Interviewer: The target is an N-acetyltransferase domain-containing protein from Priestia koreensis: MQSIHSSLDYFITTDQELFDQSFICDYLHNTSYWAKGRPYDVIQKSIHNSLSFGLFKGSPSNKKQVGFARLVTDQATFAYLADVFVVEVERGQGLGKWMVETVLTHPEISDIKRVMLVTNDAHDLYAQFGFTSLATPEKVMELKRQRP

The starting antibody Fv is: VH: QVQLVQSGGEVKKPGASVKVSCKASGYNILIQPISWVRQAPGQGLEWMGWIKPLIGLTNYEQKFQGRVTMTTDTSTGTAYMELRSLTSDDTAVYYCAREARNYIVYYDGNTLDVWGQGTTVTVSS VL: DIQLTQSPDSLAVSLGERATINCKSSQSLYRSAISKYAIAWYQQKPGQPPKLLIYWASERESGVPDRFSGSGSGTDFTLTISSLQAEDVAVYYCQQYYGYPYTFGGGTKVDIK

Backbone model:
Amino acid sequence: MQSIHSSLDYFITTDQELFDQSFICDYLHNTSYWAKGRPYDVIQKSIHNSLSFGLFKGSPSNKKQVGFARLVTDQATFAYLADVFVVEVERGQGLGKWMVETVLTHPEISDIKRVMLVTNDAHDLYAQFGFTSLATPEKVMELKRQRP
Amino acid sequence: QVQLVQSGGEVKKPGASVKVSCKASGYNILIQPISWVRQAPGQGLEWMGWIKPLIGLTNYEQKFQGRVTMTTDTSTGTAYMELRSLTSDDTAVYYCAREARNYIVYYDGNTLDVWGQGTTVTVSS
Amino acid sequence: DIQLTQSPDSLAVSLGERATINCKSSQSLYRSAISKYAIAWYQQKPGQPPKLLIYWASERESGVPDRFSGSGSGTDFTLTISSLQAEDVAVYYCQQYYGYPYTFGGGTKVDIK
């Protein structure tokens, strides 16, 4: 049994014109463990080139951004879920779970057979959506580069 | 075209259970919540709860908590509602209905835009 | 729980005349995140499931004739059929989706006079 919040003062949107770019950049650059130090121009480019989701409290005319998620995807064969966060003061209300559900049920994504992510500490959240550890991790390779 | 097609009517005795199916076609059942709504003879509509099929998350109306189970079979695109410990007060037409969704801006909670044809459940001694 | 009170319980209207149905909520249905009221109207013809007519108080669902309109604010909402036709004989329900549980009004039966 999962708890349901009675407050409906939040919305999620893919309309990037509504995004608070400085908020997203500040959070990823300064607060996130996975993107700490990431340059603001890199963050902005990643938002623009992804299917990105903003989580907001309030209305479009009087809104405060409180979370973010993005999918790196061709919208056909593959998606990588990245930069998922909800600000600390808004956690514990099921908003992160609602955002992940919204992302995975997006019409351009819902038929994709492979969605991947990397997480240090949210395995239980993503397992609820059917994510598992790689069955054959040795088949996944990466090229790590140093920034010039 | 989008359709929800429900299982046929049933006659049950008090104390039994009933499980009603609701098969989605014309869209991916995983992407929108399914509500269950019942209507007793000559009476209005009563919301029983919903299921979010992707993860099986449910929200049951308090009156049915403990007696109802909503599930989905994602491989067949079919939602189910099981109501246990039936009494004559449970005689009704049971509907499944899809919750509408805006694909640009998402809000928690929405209308019921597509309805199944209904399943008559009669509980008689 | 949010209570919805519909009035009248039944209504007889001559063909071509206006039918007006009221729905009163026990609390405001205003959703600040969308700046709209979370109320819908359904039509249910005999032996059929309900059909969505109006959402967000005043927005017409695709395929619904122009003679159906919704209005209202705060706690008081109205469904209007501007020129009643024979196929409009039905029971009409309001429904709130502001909060859980979703609740419906008691219904208004509309007949030809």

Designer: Every structure and outcome here is a computed prediction, untested by experiment.

Interviewer: Numbering runs sequentially along each chain, with H: and L: marking the binder's heavy and light chains and unprefixed residues belonging to the target. The first design is H:p.Leu30Ser + H:p.Ile31Phe, in CDR-H1. H:Leu30 grazes the helix residue Thr105, and H:Ile31 rests against it. How would you characterise the outcome?

Designer: Impaired binding is predicted. H:Phe31 reaches Thr105 and Ser110, and H:Ile55 gains Lys97, but H:Asn28 loses its hydrogen bond to Asp111, H:Leu54 leaves Thr105 and L:Arg31 leaves Leu8. The pair may disturb how the neighbouring loops sit.

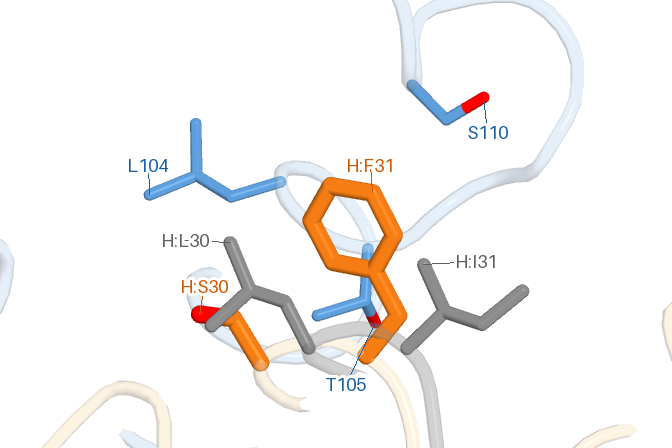
H:p.Leu30Ser + H:p.Ile31Phe near target Leu104, Thr105 and Ser110, with old side chains gray, new ones orange and target residues blue. Throughout, dashed lines are the polar contacts of just the one model drawn; the text goes by what most predictions agree on, which may be fewer bonds.

Interviewer: Next is H:p.Leu30Val + H:p.Ile31Val + H:p.Tyr106Gly. In CDR-H3, H:Tyr106 pairs its backbone with the strand residue Ile12 and lies against Ile12 and Thr102. Is predicted binding worse or better?

Designer: Much worse, with no reliable bound arrangement. Glycine removes the side chain and could loosen the backbone pairing, though the valines may contribute too.

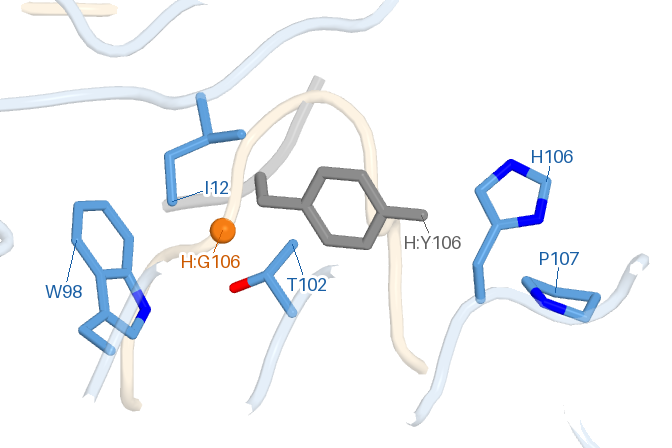
H:p.Tyr106Gly beside target Ile12, Trp98 and Thr102.

Interviewer: L:Ala33, in CDR-L1, sits against Tyr10. With L:p.Ala33Arg, would the modelled complex be more or less stable?

Designer: Far less stable, and the binder cannot be placed with confidence. A long, charged side chain probably does not fit where a methyl group meets the target's strand.

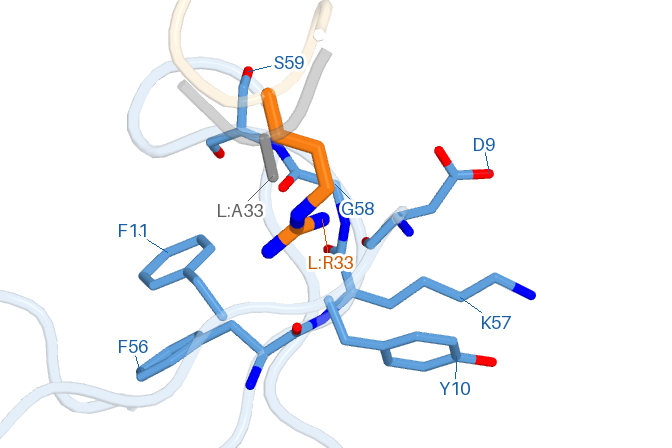
L:p.Ala33Arg overlaid on the earlier pose, near target Asp9, Tyr10 and Phe11.

Interviewer: Take H:p.Leu54Ile + H:p.Tyr106Arg + L:p.Gly99Ala. H:Leu54, in CDR-H2, covers Leu104, Thr105 and Phe129; H:Tyr106 meets Ile12 and Thr102; L:Gly99 has no consistent partner. Would this hurt the binder's grip?

Designer: Yes, severely, by prediction, and no convincing complex emerges. Charge beside Ile12 could be costly, as could a differently branched side chain at H:54, but the swaps cannot be separated.

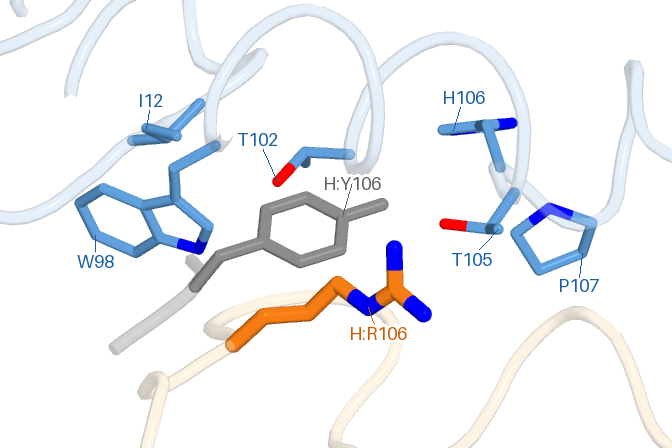
H:p.Tyr106Arg overlaid on the earlier pose, near target Ile12, Trp98 and Thr102.

Interviewer: Now H:p.Ile55Val + H:p.Leu57Gln + H:p.Asp108Asn. H:Ile55 leans on Phe129, H:Leu57 skims Gln2, Ile4 and Lys97, and H:Asp108 meets Trp98. Keep it or drop it?

Designer: Drop it; predicted binding suffers greatly, leaving the pose uncertain. The swaps trim hydrophobic surface and remove a negative charge, and either might matter.

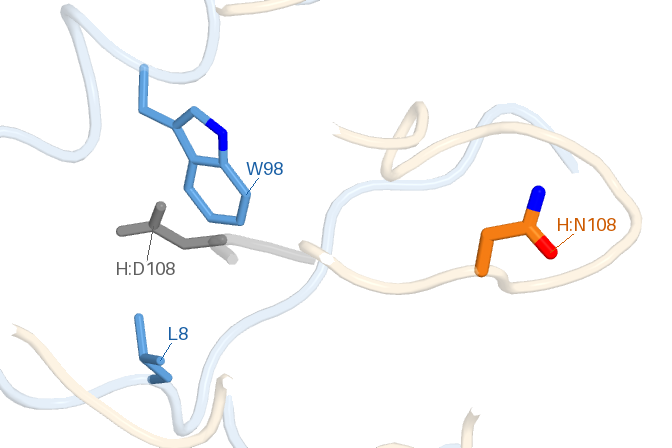
H:p.Asp108Asn overlaid on the earlier pose, near target Leu8 and Trp98.

Interviewer: L:Ser35 only brushes the loop residue Ser59. Would replacing the parent sequence with L:p.Ser35Thr improve our hit?

Designer: No, it is predicted to be a lateral change, so the parent sequence stays. Threonine finds no lasting partner, while H:Leu54 picks up Glu101. The contact with Ser59 seems to matter little.

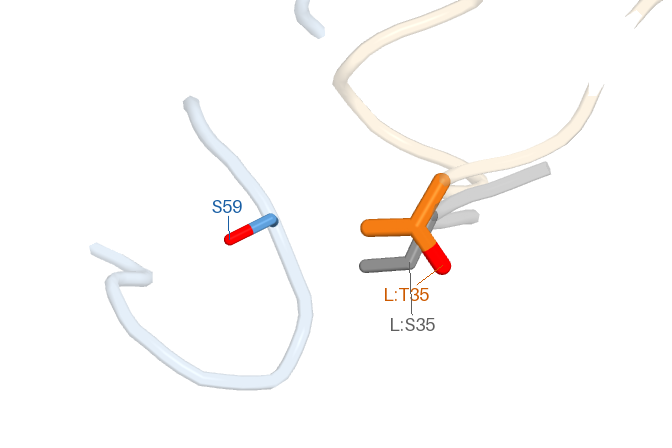
L:p.Ser35Thr beside target Ser59.

Interviewer: H:p.Leu54Gln replaces the leucine lying across Leu104, Thr105 and Phe129. How would you characterise its effect?

Designer: Greatly impaired binding is predicted, with no dependable pose. This swap stands alone, so it is informative: a polar amide is probably a poor cover for that largely hydrophobic patch.

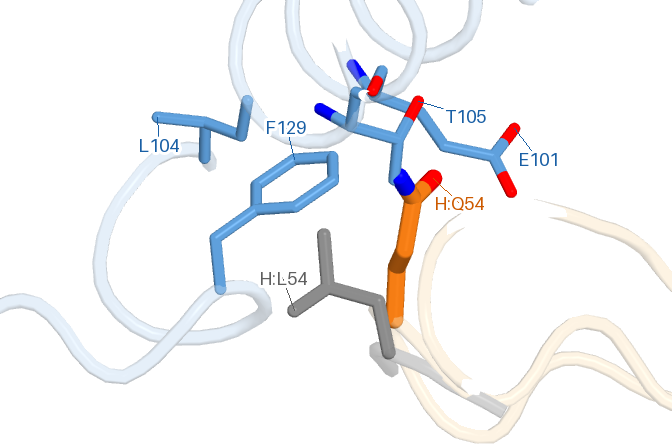
H:p.Leu54Gln overlaid on the earlier pose, near target Glu101, Leu104, Thr105 and Phe129.

Interviewer: H:Tyr107, in CDR-H3, rests on Phe11. Is binding worse or better with H:p.Tyr107Leu?

Designer: Neither; it is predicted to be about unchanged, and the swap is not carried forward. Leucine only grazes Tyr10, Phe11 and Trp98, while L:Ala33 now meets Phe11. The aromatic ring appears dispensable.

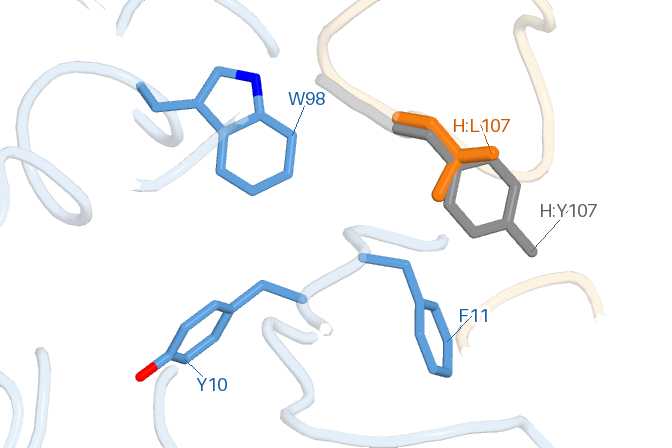
H:p.Tyr107Leu among target Tyr10, Phe11 and Trp98.

Interviewer: Back to H:Tyr106, with its backbone bond to Ile12 and its packing against Ile12 and Thr102. Would H:p.Tyr106Val make the complex more or less stable?

Designer: More stable in the prediction, and this becomes the parent sequence. Valine keeps the backbone bond and the Thr102 contact, though it packs less against Ile12. H:Leu54 gains Glu101, and H:Asp108 gains Ser7. Valine favors an extended backbone, so it may support pairing with the target's strand in a way glycine or arginine would not.

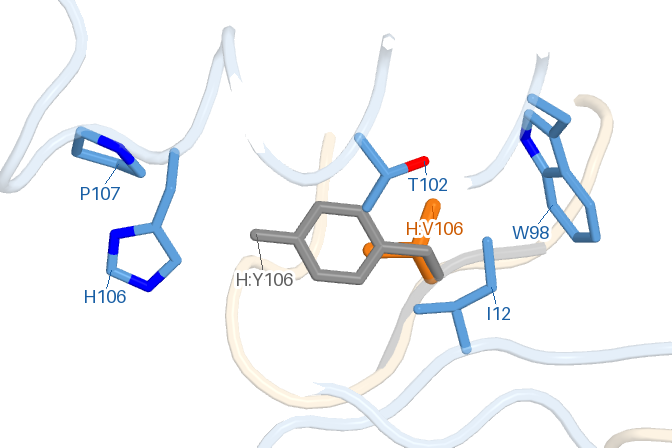
H:p.Tyr106Val beside target Ile12, Trp98 and Thr102.

Interviewer: Consider H:p.Leu30Ile + H:p.Ile31Gln + H:p.Val105Ile. H:Leu30 skims Thr105, H:Ile31 presses on it, and H:Val105 lies against Phe11. Would this hurt the grip?

Designer: No, it is expected to improve it, and all three swaps enter the parent sequence. H:Ile30 settles against Ser110. H:Gln31 meets Pro107 and hydrogen bonds to Ser110, as H:Asn28 loses a bond to that serine. H:Ile105 keeps Phe11, and H:Tyr103 gains His106. A closer fit to the Pro107 and Ser110 loop may help, but no single swap can take the credit.

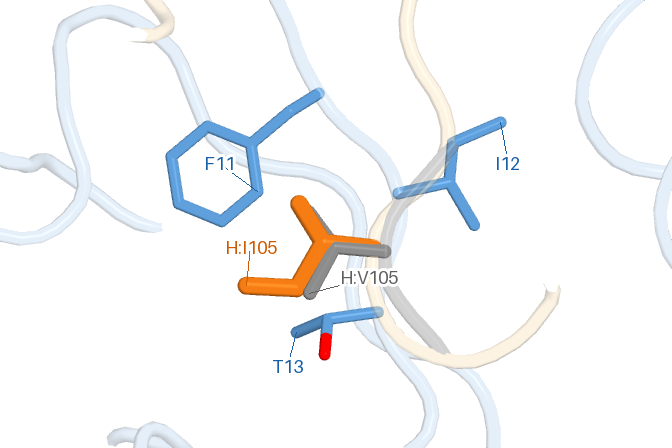
H:p.Val105Ile beside target Phe11, Ile12 and Thr13.

Interviewer: H:Asp108 now sits against Ser7. Would you keep or drop H:p.Asp108Arg?

Designer: Drop it; computed binding falls sharply. Arginine finds no steady contact and the binder shifts. H:Arg101 loses its hydrogen bonds to Thr105 and the Thr102 backbone, while H:Tyr103 moves onto those residues and Met1. Since asparagine also featured in a much weaker design, both the size and the charge of aspartate may matter.

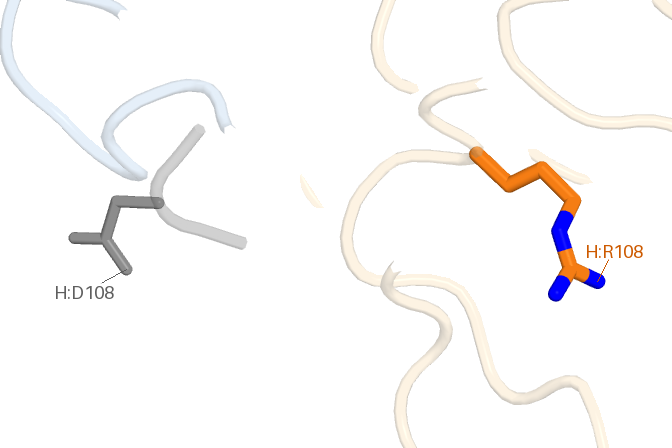
H:p.Asp108Arg with the old binder overlaid on the new pose, and no target residue close enough to show.

Interviewer: In H:p.Ile30Phe + H:p.Leu54Phe, rings replace the isoleucine on Ser110 and the leucine on Glu101, Leu104, Thr105 and Phe129. Would that improve our hit?

Designer: No, it is a predicted setback. H:Phe30 only brushes Thr105 and Ser110, and H:Phe54 keeps the hydrophobic patch but loses Glu101. H:Asn28 regains Ser110, while H:Arg101 stops packing against Thr105. Flat rings may fit less closely at one or both sites.

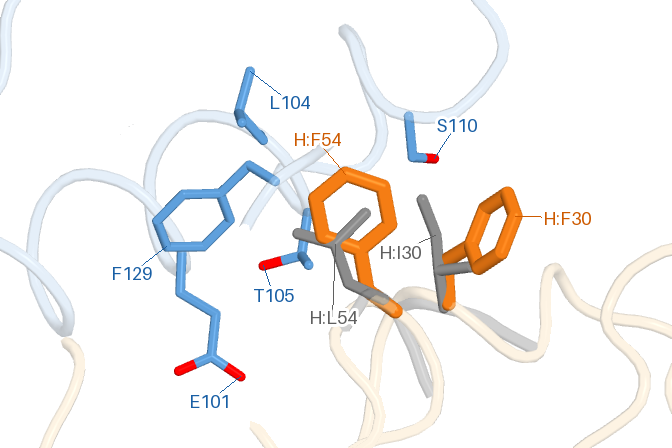
H:p.Ile30Phe + H:p.Leu54Phe near target Glu101, Leu104, Thr105, Ser110 and Phe129.

Interviewer: Next comes H:p.Ile104Val + H:p.Tyr107Val. The backbone of H:Ile104 hydrogen bonds to Thr13 and Thr14, and H:Tyr107 rests on Phe11. How would you characterise the outcome?

Designer: Improved binding is predicted, giving a new parent sequence. H:Val104 preserves those bonds, and H:Val107 only lightly touches Tyr10, Phe11 and Trp98. The contacts do not explain the gain. Perhaps a run of beta-branched residues holds CDR-H3 in a strand-like shape.

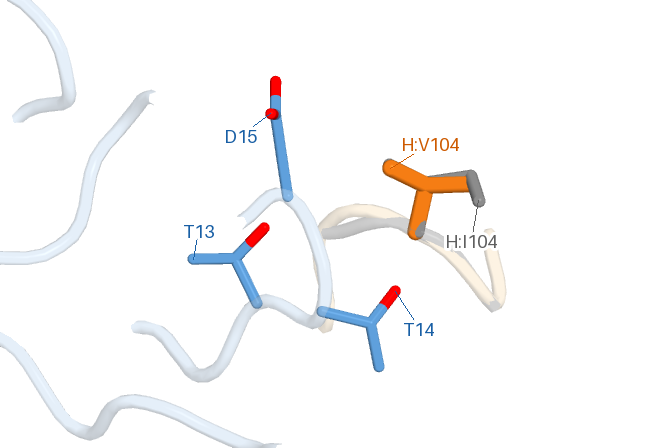
H:p.Ile104Val beside target Thr13, Thr14 and Asp15.

Interviewer: Now H:p.Leu54Met + L:p.Arg31Met + L:p.Tyr100Val. H:Leu54 covers its patch and Glu101, L:Arg31 lies against Leu8, and L:Tyr100 grazes Ser3. Is binding worse or better?

Designer: Worse, in the prediction. H:Met54 holds Leu104, Thr105 and Phe129 but loses Glu101, L:Met31 barely reaches Leu8, and L:Val100 only skims His5. Small losses of packing may add up.

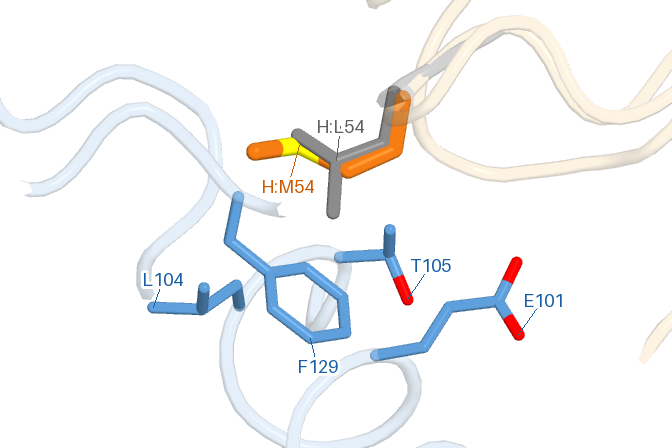
H:p.Leu54Met near target Glu101, Leu104, Thr105 and Phe129.

Interviewer: H:Val107 sits loosely by Tyr10, Phe11 and Trp98, and L:Tyr97 has no regular target contact. With H:p.Val107Glu + L:p.Tyr97Arg, is the complex more or less stable?

Designer: Much less stable, as modelled. Neither new residue engages the target, and the binder moves. New contacts form with Ile4, Pro107 and Ser110, but H:Val104 loses its bonds to Thr13 and Thr14, and H:Arg101 its bond to Thr102. Glutamate may be ill suited to those aromatic neighbours, or arginine may disturb the antibody's own packing.

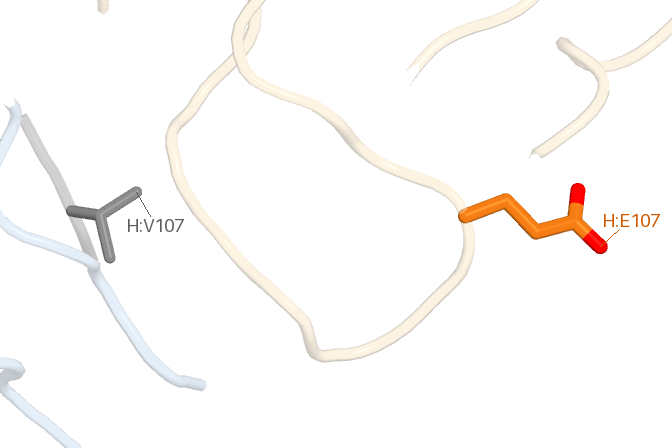
H:p.Val107Glu with the old binder overlaid on the new pose, and no target residue close enough to show.

Interviewer: Take L:p.Arg31Gly + L:p.Ser35Val + L:p.Gly99Ser. L:Arg31 rests on Leu8, L:Ser35 brushes Ser59, and L:Gly99 has no steady partner. Would this hurt the grip?

Designer: Yes, a large weakening is predicted. L:Gly31 hardly touches Leu8, while the other two positions engage no more than before. H:Asp108 gains a hydrogen bond to Ser7 and L:Ala33 meets Asp9 and Tyr10, but H:Val104 loses its backbone bond to Thr14. The missing arginine side chain is a plausible cause, though it is not isolated.

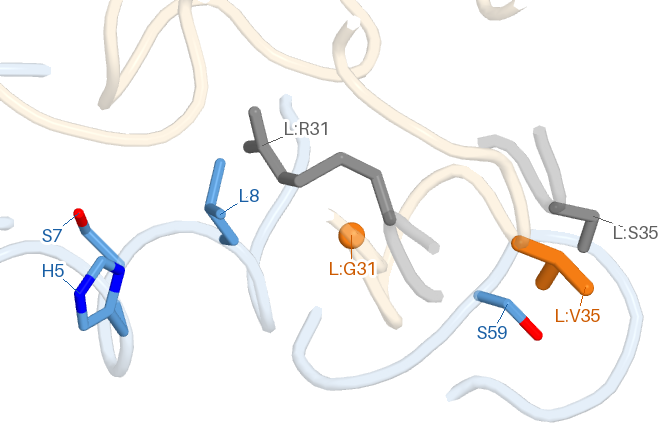
L:p.Arg31Gly + L:p.Ser35Val near target His5, Ser7, Leu8 and Ser59.

Interviewer: H:Ile30 lies against Ser110, and H:Gln31 meets Pro107 and hydrogen bonds to Ser110. Keep or drop H:p.Ile30His + H:p.Gln31His?

Designer: Drop it; predicted binding is far weaker. H:His31 reproduces the glutamine's contacts, but H:His30 leaves Ser110 and only grazes Thr105. H:Asn28 loses its bond to the Ser110 backbone, and H:Leu54 loses Glu101. That points tentatively to H:30.

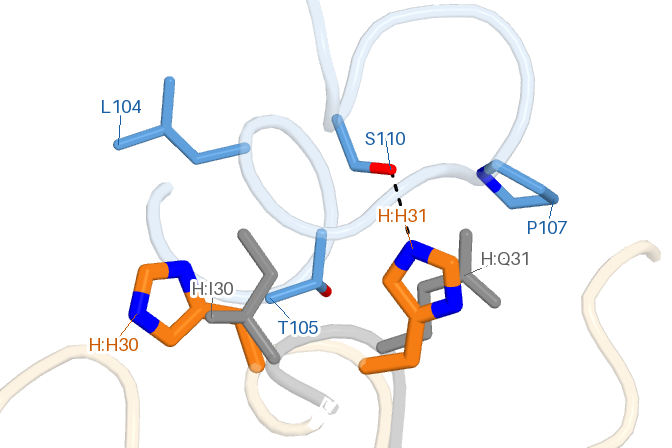
H:p.Ile30His + H:p.Gln31His near target Leu104, Thr105, Pro107 and Ser110.

Interviewer: Which design comes out best overall?

Designer: The one carrying H:p.Leu30Ile + H:p.Ile31Gln + H:p.Ile104Val + H:p.Val105Ile + H:p.Tyr106Val + H:p.Tyr107Val, with the light chain unchanged. Its interface is confidently modelled, and it is predicted to bind far better than the start.

Its sequence is: VH: QVQLVQSGGEVKKPGASVKVSCKASGYNIIQQPISWVRQAPGQGLEWMGWIKPLIGLTNYEQKFQGRVTMTTDTSTGTAYMELRSLTSDDTAVYYCAREARNYVIVVDGNTLDVWGQGTTVTVSS VL: DIQLTQSPDSLAVSLGERATINCKSSQSLYRSAISKYAIAWYQQKPGQPPKLLIYWASERESGVPDRFSGSGSGTDFTLTISSLQAEDVAVYYCQQYYGYPYTFGGGTKVDIK

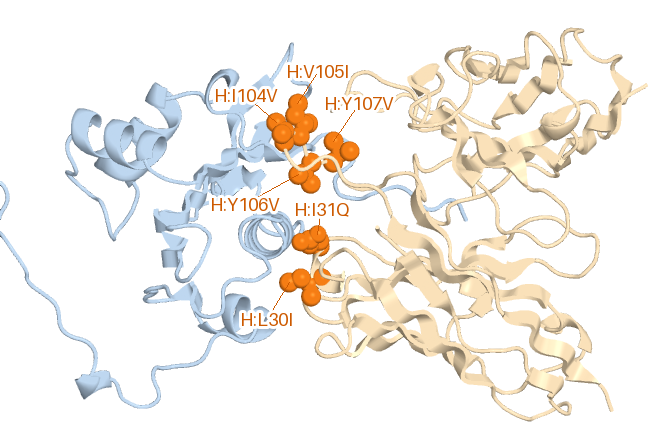
The final complex, with the target pale blue, the binder pale orange and side chains that differ from the start as orange spheres.

Interviewer: What does this target want from a binder?

Designer: The predictions favor a CDR-H3 that runs along the target from Phe11 to Thr14, with backbone hydrogen bonds from H:104 and H:106, and valine or isoleucine from H:104 to H:107. On the helical face, they favor leucine at H:54 over Leu104, Thr105 and Phe129. The best design also keeps H:Ile55 on Phe129, the H:Lys52 salt bridge to Glu101 and the H:Arg101 hydrogen bonds to Thr102 and Thr105, although the lysine and arginine are never varied.

Around Pro107, Ser110 and Asp111, the favored arrangement is isoleucine at H:30, flanked by the hydrogen-bonding H:Asn28 and H:Gln31. Near Ser7 to Phe11, it is aspartate at H:108, arginine at L:31 and a small side chain at L:33.

The clearest things to avoid are glutamine at H:54 and arginine at L:33 or H:108, each predicted to be very damaging alone. With less certainty, because they come in combinations, the predictions also disfavor rings at H:30, other replacements for H:Leu54, glycine at H:106 or L:31, and charges at H:106 or H:107.